# Tuning a nanobody against a SunI-like domain

The target is the sublancin immunity protein SunI-like PH domain-containing protein from Salipaludibacillus, possibly just one domain of it. The binder is a 125-residue nanobody, numbered sequentially along its chain. Every structure here is computed, and every statement about binding is inferred from those models, never measured.

Target sequence: MLNVSVRTVADNLVVQWQMASIKIPMKDIIDVRQTEQNNYQGSKKLIRIGSYSGTESCLQITTYSLCYRLQCPHLDEIEGMVVTSMRERVERR

Starting nanobody: QVQLQESGGGLVQPGGSLRLSCAASGFTSPVNLWGWFRQAPGKEREFVAASSWIAGSTNYADSVKGRFTISTDNAKNTVYLQMNSLNSGDTAVYYCAADLGRIGVSNSESDYRYWGQGTQVTVSS

Folding the sequences together gives this model.
Amino acid sequence: MLNVSVRTVADNLVVQWQMASIKIPMKDIIDVRQTEQNNYQGSKKLIRIGSYSGTESCLQITTYSLCYRLQCPHLDEIEGMVVTSMRERVERR
Amino acid sequence: QVQLQESGGGLVQPGGSLRLSCAASGFTSPVNLWGWFRQAPGKEREFVAASSWIAGSTNYADSVKGRFTISTDNAKNTVYLQMNSLNSGDTAVYYCAADLGRIGVSNSESDYRYWGQGTQVTVSS
Repeated sequence: MLNVSVRTVADNLVVQWQMASIKIPMKDIIDVRQTEQNNYQGSKKLIRIGSYSGTESCLQITTYSLCYRLQCPHLDEIEGMVVTSMRERVERR
Repeated sequence: QVQLQESGGGLVQPGGSLRLSCAASGFTSPVNLWGWFRQAPGKEREFVAASSWIAGSTNYADSVKGRFTISTDNAKNTVYLQMNSLNSGDTAVYYCAADLGRIGVSNSESDYRYWGQGTQVTVSS
């Protein structure tokens, strides 16, 4: 993972790219999926993270209010880690 | 590659019970959303039941509420459909469906990325 990192801290996803860091509360996430980098047609504000051009795919994380698109390598690994972290959050306590 | 394989279909008398299973293989990510759909001859495929692990919820089509129960065995990456009090209207090919990152239960076919080949359930006297 060279440019974009995704990890969990408490009940948040922490997405870091260059000098920026974004916290996404897992309770706000409604969808996580891979999709193509075509023109976005949703109504939510879109935040693009990363600039990787080795694939036409991105990882889209949709919350109640915002849509994030991660453009980076290793999308399968990141998707799996995100969904696993959300499941573990539900299982805690 | 992810594959879904249904099993447990067959011929059953009205009022009888049947348990369908669907096992997932080839997963590199955990399954969160499971669904069951069915298609009778000459009809559109219709929603039967869904379960989401993260949402902690289930949903059923009105026609099966109280008779069918969806459940999962996450260690085996398997979903089940327990079908009780079967009648002729339940005759159909039953399909297992799954999605990885969809959080809420969904009755829409387009929200499911993976599909099985189907298993026949026939209710006849």

The starting design sits across a target strand and helix. In CDR3, binder G101 and I103 form backbone hydrogen bonds with target V32 and I30, and I103 also packs against target I30 and M86. Binder D99 forms a salt bridge with target R33 but lies near the like-charged D31, while binder R113 pairs with target E79. Along the helix, binder P30 (CDR1), W53 and I54 (both CDR2) rest on target R87. W53 also packs against and hydrogen-bonds to target E91, and I54 reaches M86.

Each round makes several swaps in the reference, the best design so far, which begins as this nanobody.

## 1. L100F, G101K and D111E

Predicted affinity is essentially unchanged, so the reference stays. The pose shifts: binder positions 100 and 101 lose steady contact, including the backbone bond to target V32, and P30 and W53 stop packing on target R87. In apparent compensation, the longer E111 forms a salt bridge with target R33, and binder G104 hydrogen-bonds to target D31.

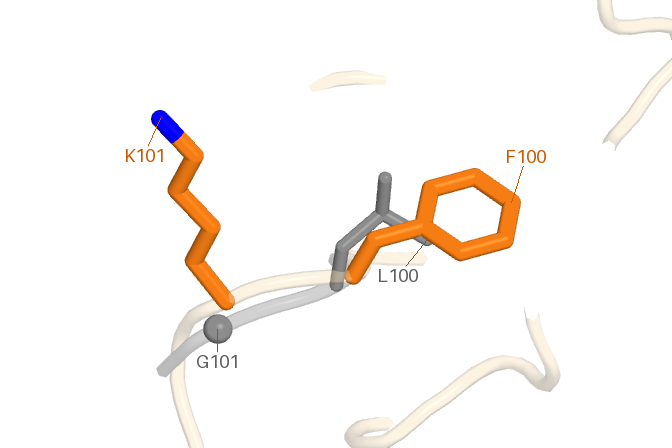
L100F and G101K, with the old binder laid onto the new pose and no target residue near enough to draw; close-ups show old side chains gray, new ones orange and target residues blue. Dashes in these pictures mark polar contacts in a single prediction; only those that persist from model to model count as bonds in the text.

## 2. W53D and G101M

This variant is expected to be a much weaker binder. It has no reliable pose, so we must reason from the reference. Aspartate removes the ring lying on target R87 and brings negative charge toward E91, while methionine adds bulk at the backbone bond to target V32. Either could be costly.

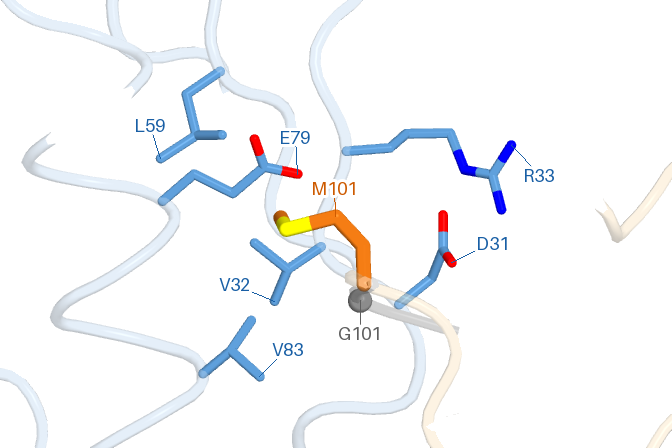
G101M laid onto the reference pose, with target D31, V32, R33, E79 and V83.

## 3. S29L and P30Q

Predicted affinity falls, and the placement becomes uncertain. In the reference, binder S29 only grazes target G80, and P30 rests on R87. Leucine may be too large so close to the helix, and replacing proline may loosen CDR1.

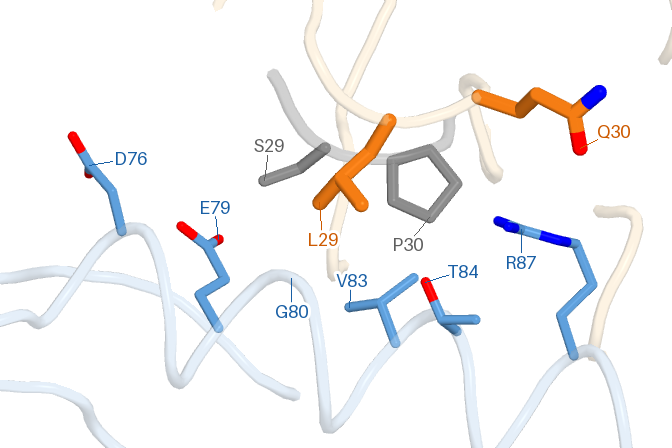
S29L and P30Q near target G80, V83, T84 and R87.

## 4. I54F, G101F and G104S

Predicted affinity falls sharply, with no dependable pose. Binder I54 fits against target M86 and R87 in the reference, and the glycines lie along the target strand, at V32 and I30. All three replacements are larger, so crowding is a plausible cause.

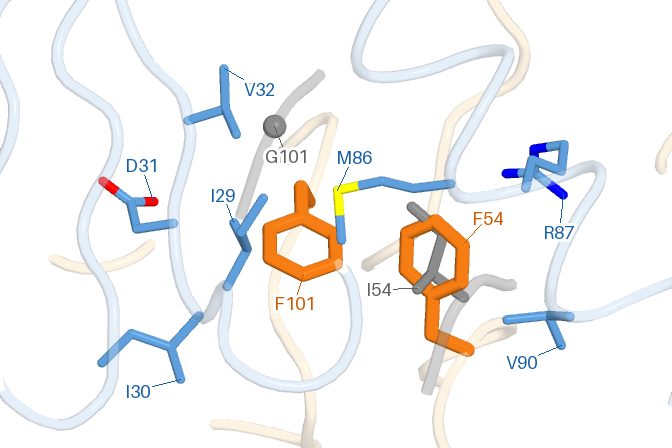
I54F and G101F with target I30, V32, M86, R87 and V90.

## 5. N32I and I103E

The result is expected to be a far weaker binder, and its position is unresolved. Binder N32 merely brushes target V83, whereas I103 covers target I30 and M86. Glutamate would put a charge on that hydrophobic patch, making it the likelier culprit.

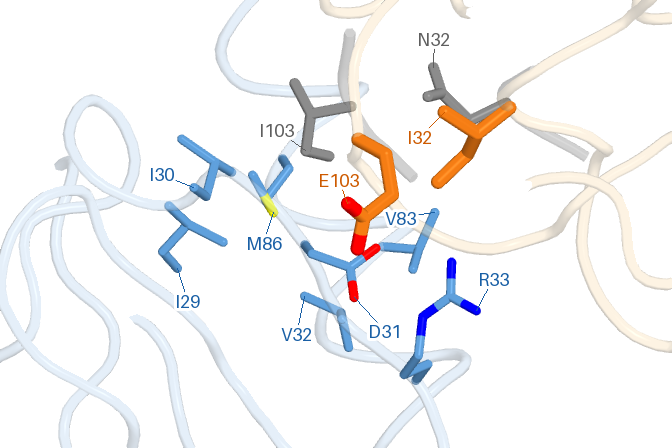
N32I and I103E laid onto the reference pose, with target I30, D31, V83 and M86.

## 6. I54T, L100N and R102M

Predicted affinity drops steeply, and no trustworthy complex emerges. Threonine offers less nonpolar surface to target M86 and R87 than isoleucine does. Binder L100 and R102 only skim the target, near E79 and D31 respectively, though losing arginine may suit this acidic neighborhood poorly.

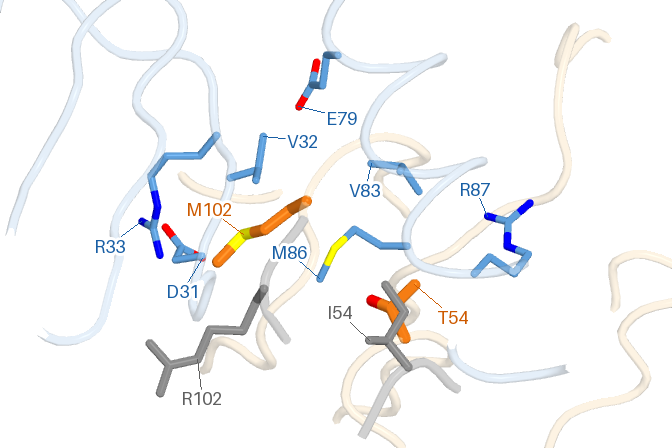
I54T and R102M with target D31, R33, M86 and R87.

## 7. S29T, G101L and G104P

A much weaker binder is expected, without a settled pose. Threonine adds a branch near target G80, leucine adds bulk by target V32, and proline restricts the backbone near target I30. The CDR3 swaps may together disturb the pairing with the strand.

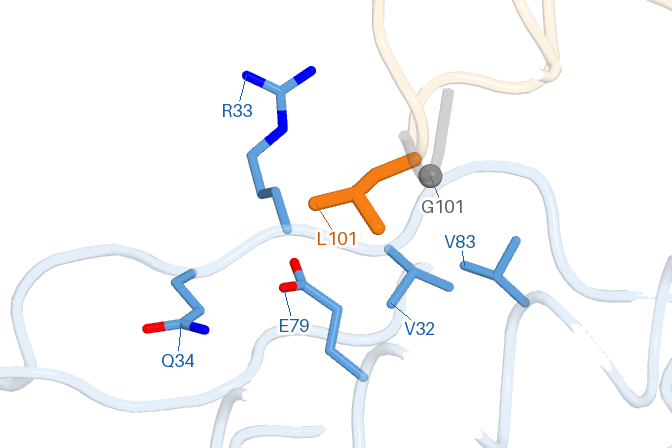
G101L among target V32, R33, Q34, E79 and V83.

## 8. S29F, I103R and R113E

Predicted affinity falls a long way, and the binding geometry is unclear. Each swap has a possible cost: a large ring beside target G80, a charge over target I30 and M86, and repulsion in place of the salt bridge to target E79.

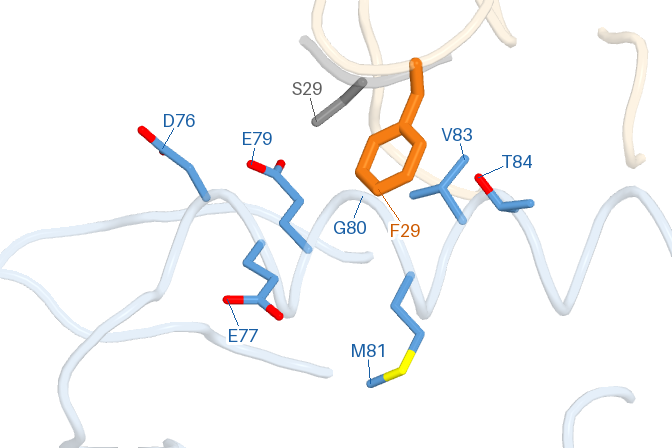
S29F laid onto the reference pose, with target D76, E79, G80, V83 and T84.

## 9. N32L, D111M and R113K

This design is expected to bind far more weakly and cannot be placed with confidence. Binder N32 and D111 have only glancing contacts, with target V83 and R33, and lysine retains the charge that pairs with target E79. The contacts do not explain so large a loss.

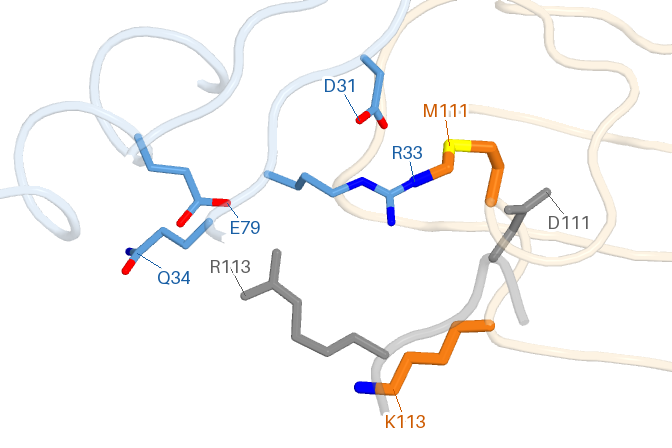
D111M and R113K with target D31, R33, Q34 and E79.

## 10. S29L and P30Y

Predicted affinity falls, and the pose is doubtful. Tyrosine replaces a compact proline against target R87, and leucine again faces G80. Since round 3 shares S29L and its outcome, leucine is a suspect, but it is never tried alone.

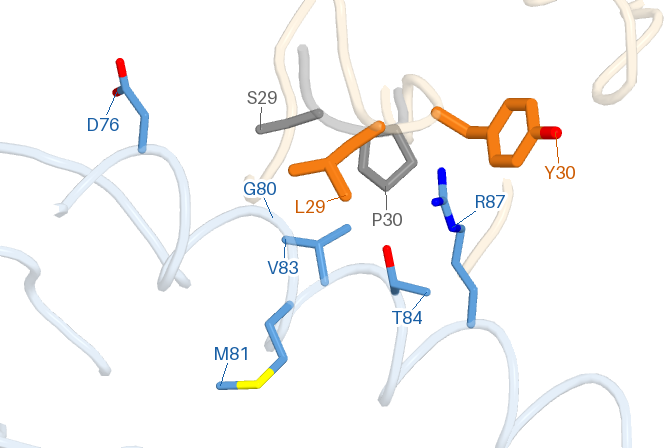
S29L and P30Y near target G80, V83, T84 and R87.

## 11. V31I, W53Y and L100R

Predicted affinity rises sharply, and this design becomes the reference. Where leucine barely reached target E79 and V83, binder R100 packs against E79 and forms salt bridges with it and D76. Y53 preserves tryptophan's packing on target R87 and E91 and the hydrogen bond to E91.

Binder I31 now hydrogen-bonds to target R87 through its backbone, as does framework N74 on its own account, and binder T28 bonds to target D76. Binder R113 ends up near target R33, a like charge. Matching arginine to the acidic patch is the most persuasive explanation, although the three swaps share the credit.

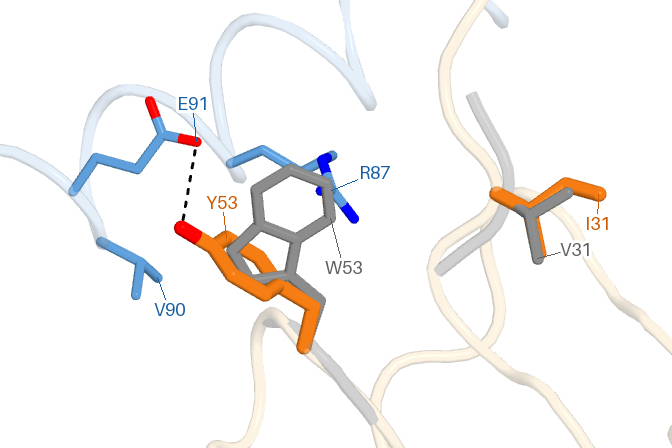
V31I and W53Y with target R87, V90 and E91.

## 12. I31G and I103W

The variant is expected to be a weaker binder. Binder G31 keeps the backbone bond to target R87. W103 spreads over target I29 through V32 and M86, but trades the backbone pairing with I30 for a bond to D31, and nearby charge contacts rearrange. Broader contact need not mean a better fit.

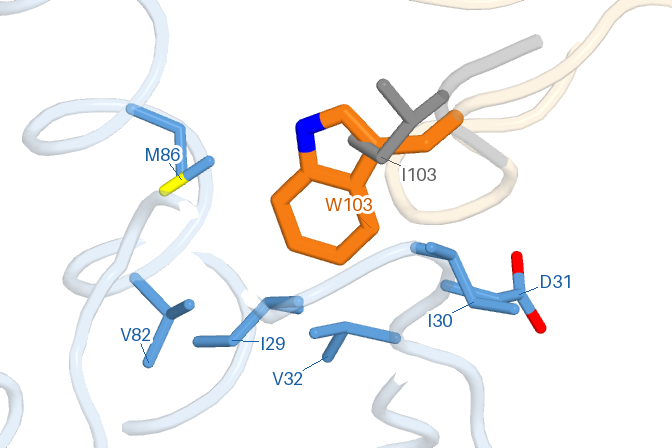
I103W against target I29, I30, D31, V32 and M86.

## 13. G101P and D111S

Predicted affinity falls heavily, leaving no credible pose. Proline lacks an amide hydrogen and has a constrained backbone, so it probably cannot reproduce the pairing of binder G101 with target V32. Serine also removes a negative charge near target R33.

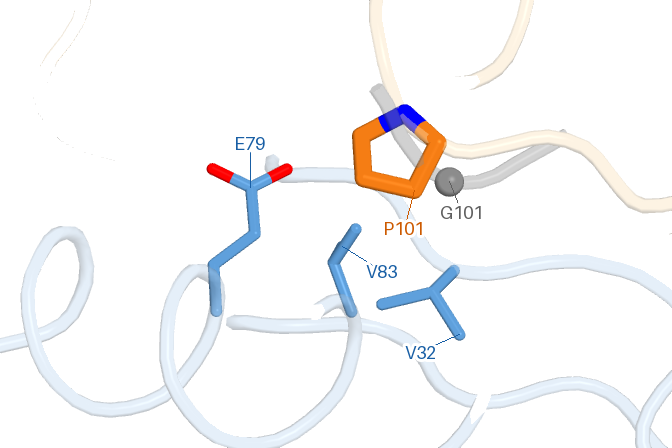
G101P beside target V32, E79 and V83.

## 14. S29A and R113Y

A weaker binder is expected. Binder S29 packs on target G80 in this reference, and alanine scarcely reaches it. Y113 escapes the like charge of target R33 but gives up a hydrogen bond to the Q34 backbone. Binder T28 and R100 both lose target D76, suggesting a looser hold on the helix.

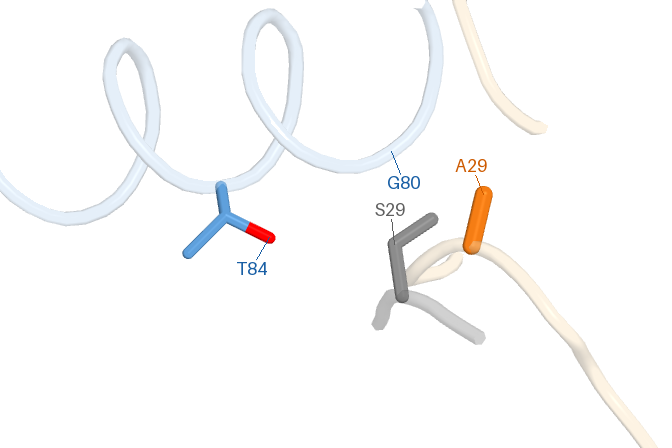
S29A with target G80 and T84.

## 15. I31V and R100K

Predicted affinity falls. Valine retains the backbone bond to target R87, and lysine keeps the packing and salt bridge at target E79 but misses D76. Binder D99 also loses its salt bridge to target R33. Arginine's broader charged group may suit this site better, though the valine could contribute.

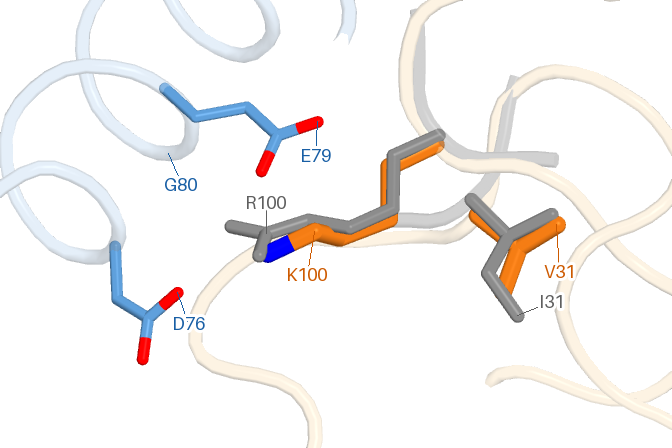
I31V and R100K, shown with target D76, E79 and G80.

## 16. S29L and I103M

This pair is expected to give a weaker binder. M103 preserves the backbone bond to target I30 and the packing on I30 and M86, whereas L29 loses serine's contact with target G80. Binder R102 also approaches the like-charged target R33. Suspicion again falls on leucine, without proof.

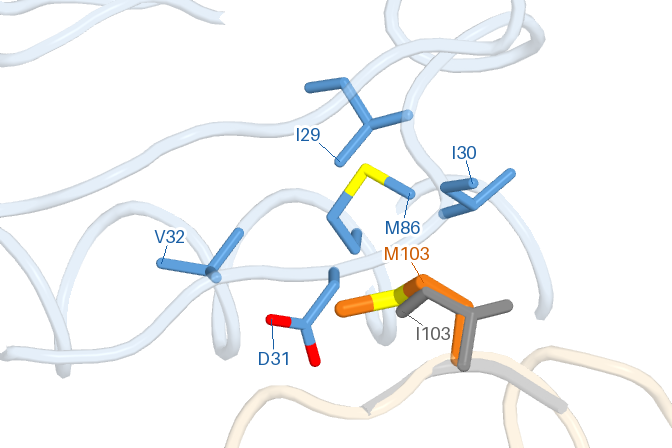
I103M with target I29, I30, D31, V32 and M86.

## 17. D99V, G101K and R113K

Predicted affinity declines. Binder V99 and K113 make no lasting contact, so the salt bridge from position 99 to target R33 disappears. K101 pairs with target E79 but abandons the V32 backbone bond. Binder R102 gains a salt bridge to target D31, while I54 and N74 let go of target V90 and R87. The new charge pairs apparently fail to cover these losses.

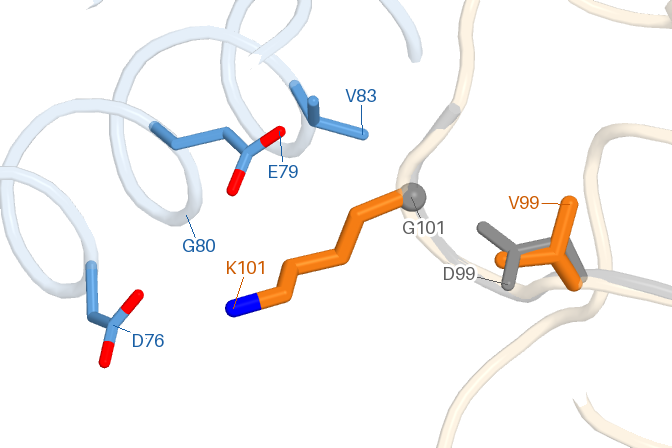
D99V and G101K, with the old binder laid onto the new pose, near target D76, E79, G80 and V83.

## 18. P30S and I103V

This design is expected to be a stronger binder and becomes the reference. Proline rested on target R87, but binder S30 packs on V83 and hydrogen-bonds to T84, as its small hydroxyl-bearing side chain allows. V103 keeps the backbone bond and packing at target I30 while releasing M86. The new helix contacts may drive the gain, but neither swap is isolated. Binder T28 loses target D76 here too, so that bond seems dispensable.

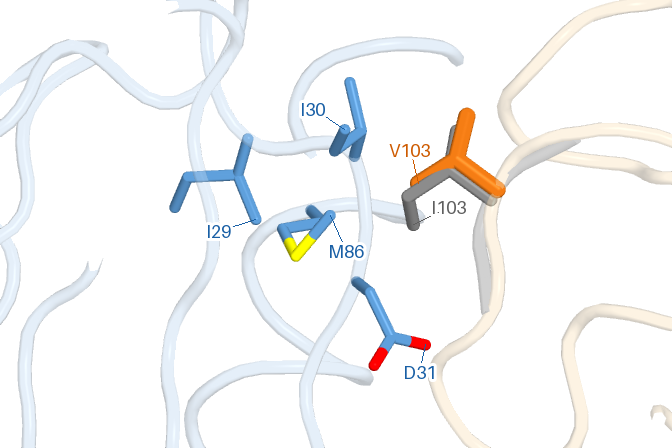
I103V beside target I29, I30, D31 and M86.

## 19. S30R and R100S

Predicted affinity falls, so the reference stands. Binder R30 hardly touches target V83 and loses the T84 hydrogen bond. S100 still hydrogen-bonds to target E79 but supplies neither arginine's charge nor its packing. Both losses probably matter.

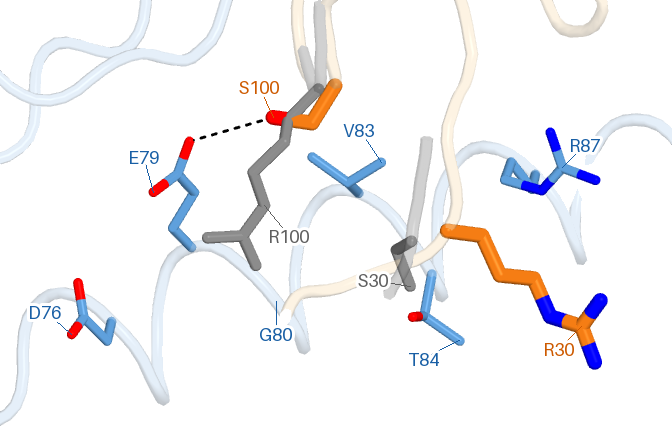
S30R and R100S with target E79, V83, T84 and R87.

## The resulting design

The best design comes from round 18 and carries P30S, V31I, W53Y, L100R and I103V. It has a confidently modelled interface and is expected to be a much stronger binder than the start.

Final nanobody: QVQLQESGGGLVQPGGSLRLSCAASGFTSSINLWGWFRQAPGKEREFVAASSYIAGSTNYADSVKGRFTISTDNAKNTVYLQMNSLNSGDTAVYYCAADRGRVGVSNSESDYRYWGQGTQVTVSS

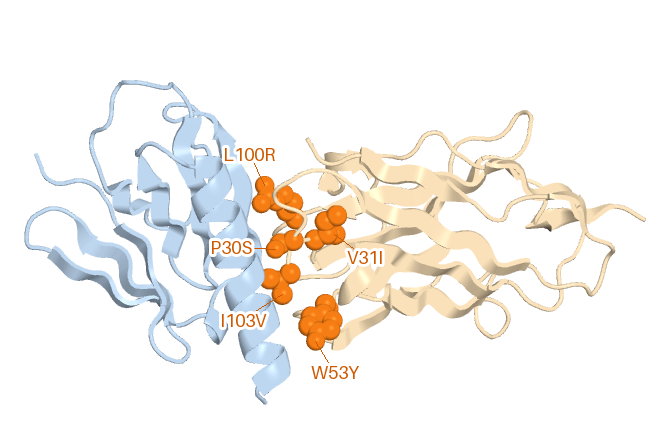
The whole final complex, with the target pale blue, the binder pale orange and the side chains that differ from the start as orange spheres.

## What this target wants

Along the target strand, the predictions favor backbone pairing from binder G101 to V32 and from a modest, branched hydrophobic residue at 103 to I30. Binder D99 supplies a salt bridge to target R33, despite D31 nearby.

Along the helix, they favor arginine at binder 100 against target E79, and serine at 30 against V83 and T84. An aromatic residue that can hydrogen-bond, Y53, covers target R87, V90 and E91, with hydrophobic I54 on M86, R87 and V90. The backbone of binder I31 and the framework residue N74 further hold target R87.

The predictions discourage charge or a large ring at binder 103, acid at 53, and replacing S29. Glycine remains the safest choice at 101, although lysine is tolerated once, in a shifted pose. Because swaps always come in groups, each of these preferences is an inference.